To bind this resolvase-like protein from Nocardia, a nanobody must cover a chemically mixed site. Exposed strand backbone needs hydrogen-bond partners, hydrophobic side chains need burial, and acidic and basic groups lie close by, each costly to strip of water unless something takes its place. The structures and outcomes described here all come from computation, and none has been measured.

Target sequence: MSDAIVLEGIAIGYLRTDVSGDSFDLHKAAIEHLAKRWGYDVKEIVLADEHTPEPIEYLKAIARVSKADAVFTLSARHFDGCTVPADLIAVCDVVTVADKQTFARQIPSPFEFRSVTPPNKETK

Starting nanobody: EVQLVESGGGLVQAGESLRLSCAASGSTVRVYAIGWYRQPPGKQREGVAAIKVGRGIDYAESVKGRFAISKANAKNTVYLQMNSLRPEDTAVYYCKVERAFLEYWGQGTQVTVSS

This is the structural model for those sequences.
Amino acid sequence: MSDAIVLEGIAIGYLRTDVSGDSFDLHKAAIEHLAKRWGYDVKEIVLADEHTPEPIEYLKAIARVSKADAVFTLSARHFDGCTVPADLIAVCDVVTVADKQTFARQIPSPFEFRSVTPPNKETK
Amino acid sequence: EVQLVESGGGLVQAGESLRLSCAASGSTVRVYAIGWYRQPPGKQREGVAAIKVGRGIDYAESVKGRFAISKANAKNTVYLQMNSLRPEDTAVYYCKVERAFLEYWGQGTQVTVSS
């Protein structure tokens, strides 16, 4: 057994069942497939609907307990306003599977420390 | 628990190369990101190169084409090859690994590039 550093992320899935509708099983599978392909271990998929109170606060709590590096969802349509919430990005990366986009966590990255003038309202 | 030790720093002349190493020890550890950072004299610490899950390898614009990060999977060692060094590359270089909000830093190794 080798002693090694292994690049492996921890992920949580997120889906609003009222947004996925009849495609829920396809959306869940797409999350699991892309996460595995990108080197993430999906610990669970958190479900919400239009009646779930404060679903992002609940999702953030689950992400913290699970030590998640990323939340995977199908698309931004699963968030209010069809926009990835800034307070969620503050906790972890957010991946939208449909367009394979990563919204990077809003702490300074190695590539944003040096010469970037912060845009005024770029992210909250 | 991860323990990180950098080595390979020193004094060199502009145009020369150095190879930094960051050794990790202990049992197999799973991390989200591995990176090199540097702190030039009198300046804030800045990112140099990183490997992140799902996003491959990224470099700071000022070092692209000159520096290369690599990781030896079987040796718990991360390397930064620094070619065509310039005086502005003078800094203390740190390696870092991270998982979620937890981060572990090495002690740093000095690189000084004279003109």

Residues are numbered sequentially along each chain, not by an antibody scheme. At the outset, the binder's CDR1 loop pairs with the backbone of target A4, V6 and E8, CDR2 lies against target G39 and Y40, and CDR3 reaches target K67 and R105. Each variant mutates the current lead, the best design so far, and is compared with it.

## Variant 1: V53→I

V53, in the binder's CDR2, nestles against target L7, E8, G9, G39 and Y40. Put simply, V53→I is predicted to make this binder stick less tightly. No reliable pose emerges, so the new contacts are unknown. Isoleucine adds just one carbon, which suggests that this niche has little spare room. The starting design remains the lead.

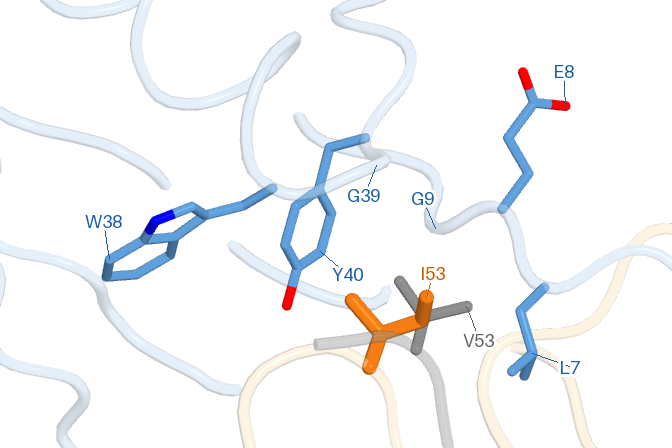
V53→I beside target L7, E8, G9, G39 and Y40, with the old side chain in gray, the new one in orange and target residues in blue. Here and below, any dashes link polar atoms that lie close in one sampled model; only those that persist from model to model count as bonds in the text.

## Variant 2: R30→M

R30, in CDR1, rests on target V6 and forms a salt bridge with E8. With R30→M, the binder is expected to bind less tightly, and the mutation is dropped. Again the binding mode is uncertain. Methionine is long and flexible like arginine, but probably lacks the hydrogen-bonding tip that these polar surroundings call for.

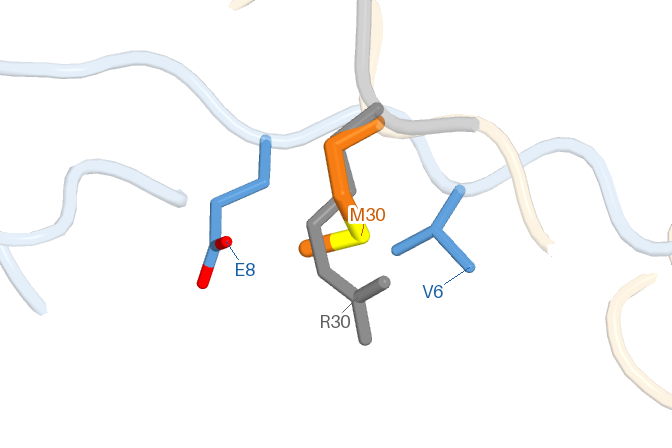
R30→M with target V6 and E8.

## Variant 3: F101→R

F101, in CDR3, lies against target V91 and R105. Compared with the current lead, F101→R produces tighter predicted binding and is carried forward. The arginine leans on target K67 and hydrogen-bonds to the backbone of A68 and V91. Satisfying backbone groups that a phenyl ring cannot appears to outweigh both the nearby positive charge of target R105 and the loss of some contacts at binder R30 and R99.

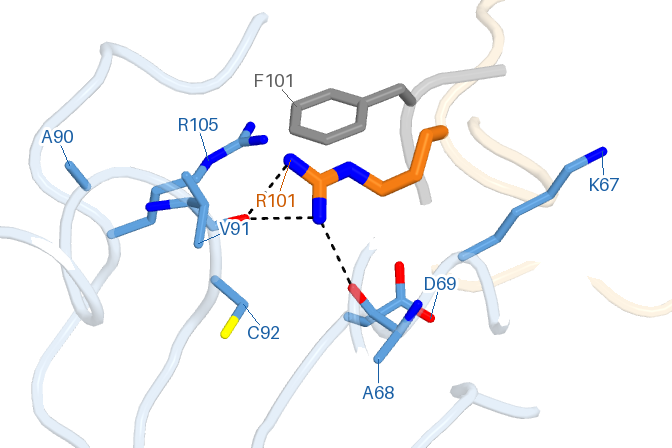
F101→R among target K67, A68, V91 and R105.

## Variant 4: R55→K

In the current lead, R55 of CDR2 only grazes target D93 and A104. R55→K is predicted to leave the binder sticking much as before, so arginine stays. Lysine brushes target T102 and A104. Exchanging one loosely engaged positive side chain for another presumably changes little.

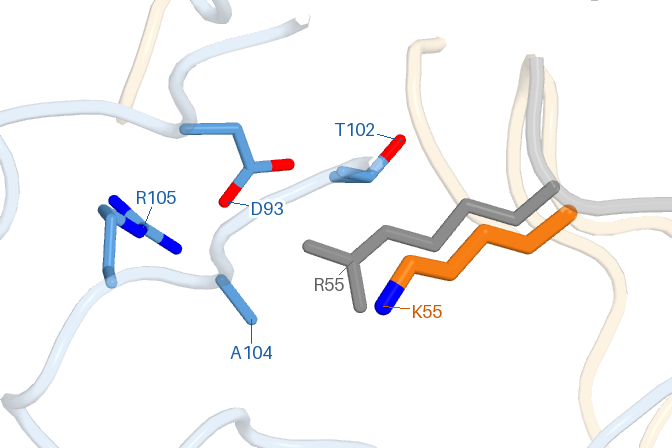
R55→K near target D93, T102 and A104.

## Variant 5: D58→F

D58, in CDR2, has no persistent contact in the current lead. With D58→F, the binder is expected to bind more tightly, and this variant becomes the lead. The ring lightly touches target F111, while binder R55 settles onto target T102. An aromatic group may suit this phenylalanine-rich loop better than a carboxylate, although so faint a contact explains the gain only partly.

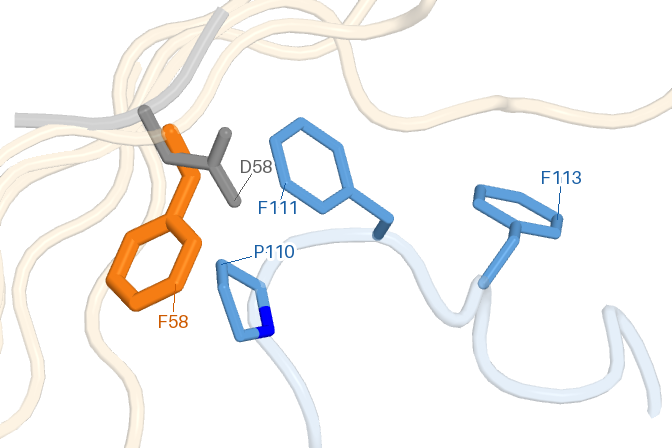
D58→F beside target P110, F111 and F113.

## Variant 6: K52→R, F58→A and R101→Y

In CDR2, K52 skims target S109 and F58 skims F111, while R101 of CDR3 holds target K67, A68 and V91. Together, the mutations produce far looser predicted binding and are discarded. The binder shifts: R52 meets target F113, A58 loses touch, and Y101 hydrogen-bonds to the backbone of A90 instead. Undoing both earlier gains is a plausible cause, but the individual effects cannot be separated.

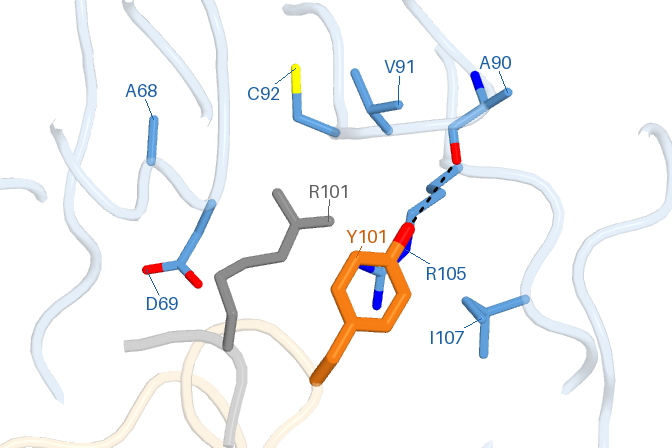
R101→Y near target A68, A90, V91 and R105.

## Variant 7: V53→T, Y59→V and E103→K

V53 fills its niche and hydrogen-bonds through its backbone to target Y40. Y59 (CDR2) and E103 (CDR3) have only glancing contact with target F111 and R114, respectively. This combination is predicted to make the binder stick less tightly, and the lead stands. In a shifted pose, T53 bonds to the backbone of target E8 but loses L7 and the Y40 hydrogen bond; V59 and K103 make no lasting contact. Threonine has valine's shape but may be too polar here, though the other mutations could contribute.

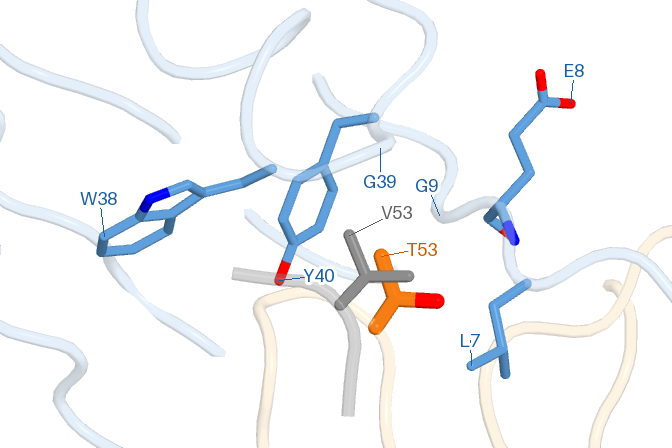
V53→T among target L7, E8, G9, G39 and Y40.

## Variant 8: R30→N

R30 now both rests on target E8 and pairs with its charge. With R30→N, the binder is expected to bind less tightly, so arginine is retained. Asparagine still touches E8, but the salt bridge disappears and the pose moves. Although polar, it is probably too short to find a replacement partner.

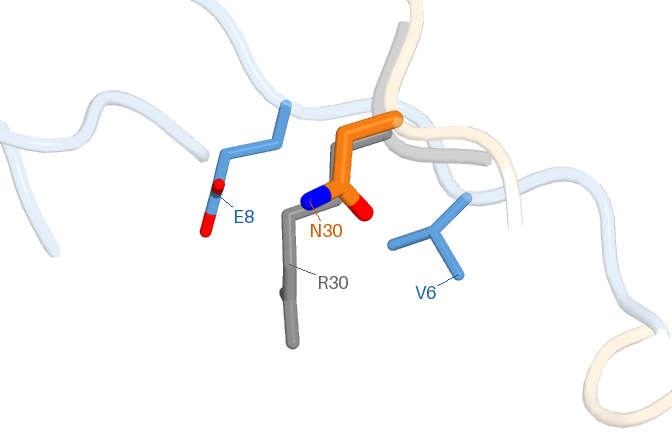
R30→N with target V6 and E8.

## Variant 9: G54→F

G54, in CDR2, makes only fleeting contact with target W38 and Y40. Relative to the current lead, G54→F produces looser predicted binding and is set aside. The ring does reach W38, but the binder moves, breaking the hydrogen bonds from binder Y32 to target D93 and from binder V53 to target Y40. The added bulk seems to cost more among its neighbors than it earns.

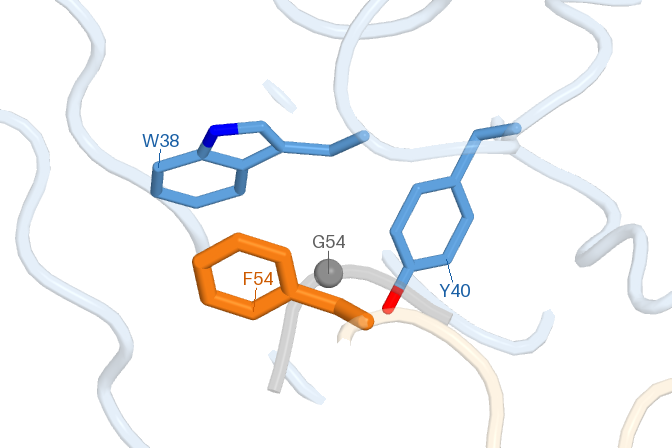
G54→F beside target W38 and Y40.

## Variant 10: R101→H

R101 lies along target K67 and bonds to the backbone of A68 and V91. Put simply, R101→H leaves predicted binding about where it was, and the lead is unchanged. Histidine keeps only the A68 hydrogen bond, but, being mostly neutral, avoids repulsion from target R105. These effects may cancel, pointing to hydrogen bonding as more important here than charge.

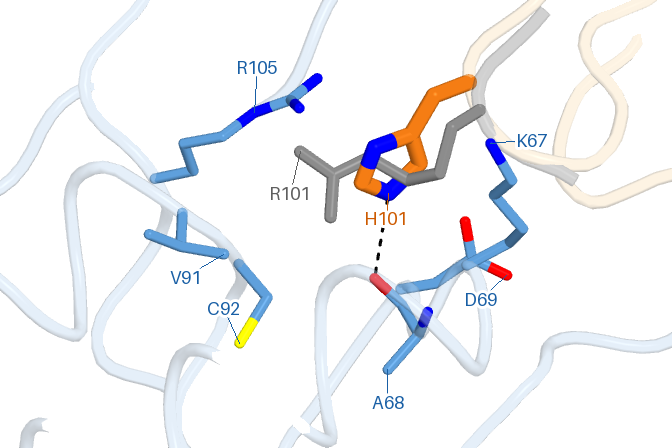
R101→H among target K67, A68, V91 and R105.

## Variant 11: V29→I, V31→P and I51→L

In CDR1, V29 pairs its backbone with target A4 and V6, and V31 with V6 and E8. I51, in CDR2, brushes target L7. With these mutations, the binder is expected to bind less tightly, and none is kept. I29 only grazes V6, and L51 changes little. P31 contacts target I5 and L7 and keeps the E8 bond, but loses the one to V6. Proline has no amide hydrogen to donate, making it a likely, though unproven, cause of the frayed pairing.

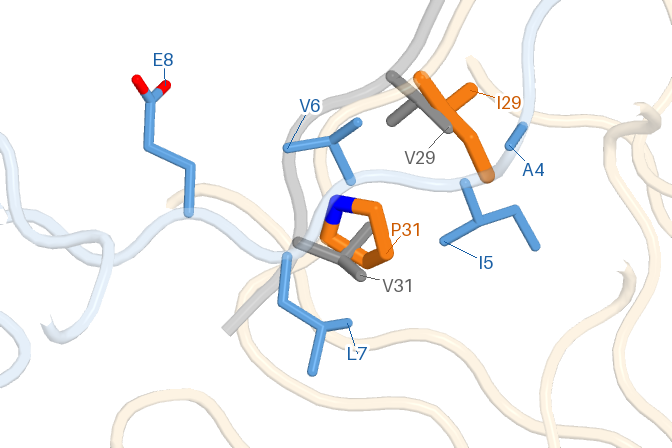
V31→P and V29→I along target A4 to E8.

## Variant 12: A100→G

A100, in CDR3, sets its methyl group against target K67. A100→G produces looser predicted binding than the current lead and is not adopted. Glycine scarcely reaches K67 or D69, the pose shifts, and binder R101 loses its hold on target K67 and A68. The methyl probably both fills space and steadies the loop for its neighbor.

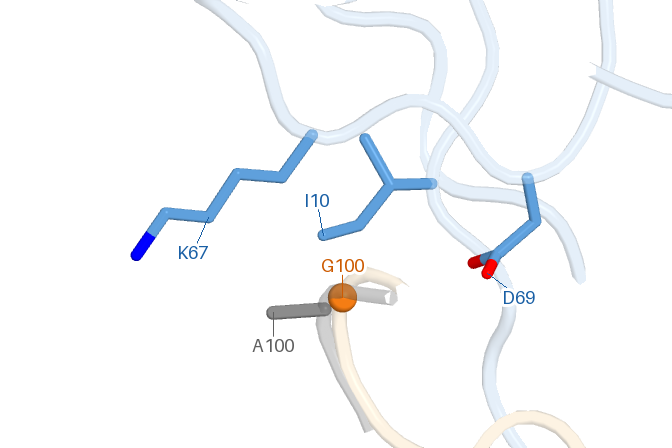
A100→G near target I10, K67 and D69.

## Variant 13: A100→W

The same alanine, resting on target K67, now becomes tryptophan. A100→W is predicted to make the binder stick far less tightly, so alanine stays. The indole still contacts K67, but binder R101 no longer does, and in the shifted pose framework residues K71 and K75 lose target I5. Taken with glycine, this suggests a space suited to a small side chain.

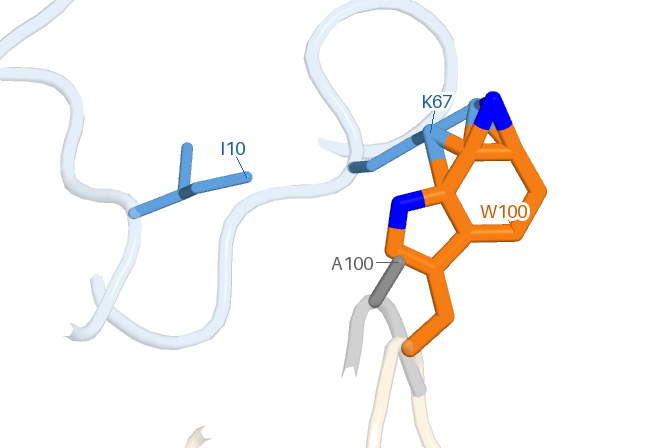
A100→W near target I10 and K67.

## Variant 14: V53→I

This mutation returns in a lead carrying F58 and R101, where V53 contacts target L7, E8, G9, G39 and Y40. With V53→I, the binder is expected to bind far less tightly, and valine is kept. Isoleucine touches the same residues, but the pose moves and the backbone hydrogen bond to Y40 is lost. The extra carbon probably wedges the two backbones apart.

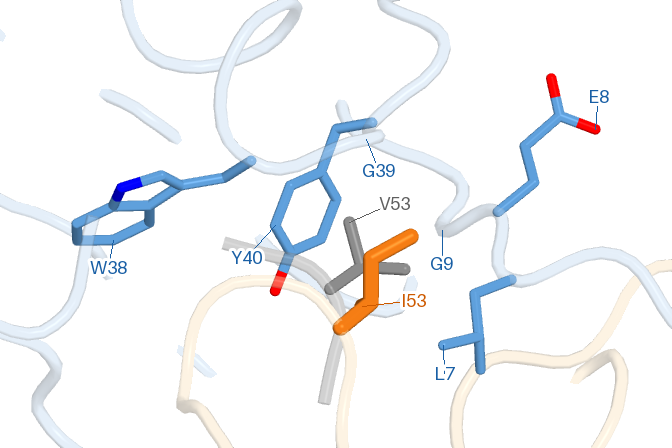
V53→I among target L7, E8, G9, G39 and Y40.

## Variant 15: K52→M, R55→L and F58→V

In CDR2, R55 rests on target T102, while K52 and F58 graze S109 and F111. Compared with the current lead, this set produces far looser predicted binding and is dropped. M52 finds no regular partner, L55 skims target T117, and V58 meets F113. As the binder shifts, its I34 leaves target I5 and L7, and its V53 loses the Y40 hydrogen bond. That wider disruption may explain the decline, but cannot be assigned to one mutation.

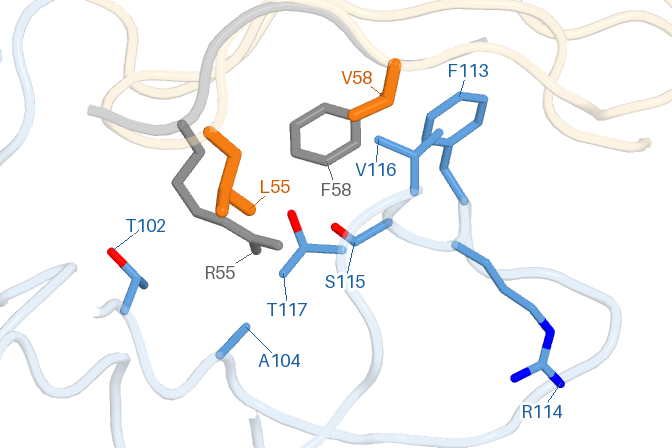
R55→L and F58→V near target T102, A104, F113 and T117.

## Variant 16: V29→D, R30→Y and Y59→Q

V29 pairs with the backbone of target A4 and V6, R30 forms a salt bridge with E8, and Y59 brushes F111. Together, these mutations are predicted to make the binder stick more tightly, and all pass into the new lead. CDR1 realigns so that binder T28 bonds to the backbone of target A4 and V6. Y30 also pairs with V6, spreads across target E8 and I10, and hydrogen-bonds to D41 and K43. D29 and Q59 make little or no contact. Tyrosine's broad ring and polar tip plausibly repay the lost salt bridge, though its share of the gain is not isolated.

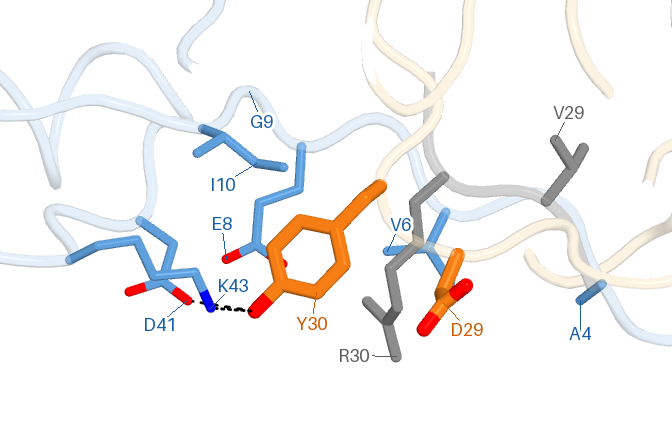
R30→Y and V29→D near target V6, E8, I10, D41 and K43.

## Variant 17: Y30→D

Y30 spans target E8, I10, D41 and K43. With Y30→D, the binder is expected to bind far less tightly, so tyrosine remains. The variant has no dependable pose from which to read contacts. Aspartate probably fails twice over, removing the ring and bringing negative charge near target E8 and D41.

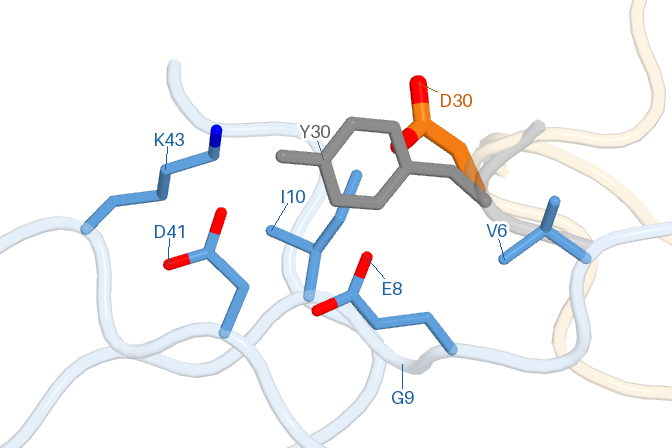
Y30→D laid onto the earlier design's pose, with target E8, I10, D41 and K43.

## Variant 18: G26→R, I34→M and V53→H

In CDR1, G26 skims target D3 and I34 rests on I5 and L7, while V53 occupies its niche beside Y40. The combination produces far looser predicted binding than the current lead and is discarded. No convincing pose results. Histidine may crowd position 53, as isoleucine seems to, but either accompanying mutation could also be responsible.

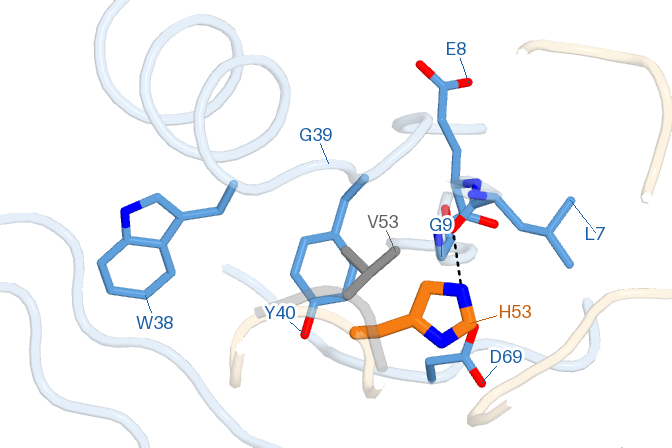
V53→H among target L7, E8, G9, G39 and Y40.

## What the target asks of a binder

The best design is variant 16, which carries V29→D, R30→Y, D58→F, Y59→Q and F101→R. Its interface is modelled with confidence, and it is predicted to bind far more tightly than the starting nanobody.

Final sequence: EVQLVESGGGLVQAGESLRLSCAASGSTDYVYAIGWYRQPPGKQREGVAAIKVGRGIFQAESVKGRFAISKANAKNTVYLQMNSLRPEDTAVYYCKVERARLEYWGQGTQVTVSS

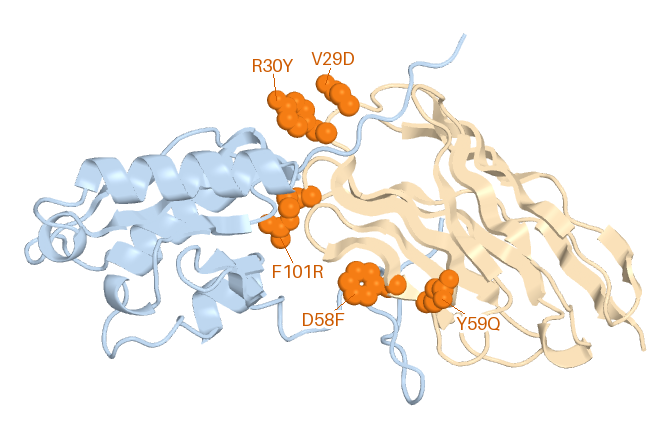
The final complex, with the target in pale blue, the binder in pale orange and side chains that differ from the start as orange spheres.

The predictions favor a binder that pairs its backbone with the target's N-terminal stretch, here through T28, Y30 and V31, while I34 and framework residues A24 and K71 help cover target I5. Position 30 does best with reach and a hydrogen-bonding tip: tyrosine in the final design, or arginine before it, rather than methionine, asparagine or aspartate.

In CDR2, the predictions favor valine at 53 and glycine at 54, whose backbones bond to target Y40 and W38. Phenylalanine is preferred to aspartate at 58, where it ends up against target F113, and position 55 accepts arginine or lysine. In CDR3, they favor alanine at 100 against target K67, followed by arginine or histidine at 101 to bond with the backbone of target A68.

The changes to avoid are added bulk at 53, 54 or 100, glycine at 100, negative charge at 30 and, less certainly, proline in the paired part of CDR1. On this target, a new side-chain contact seldom pays in the predictions if it displaces the backbone hydrogen bonds around it.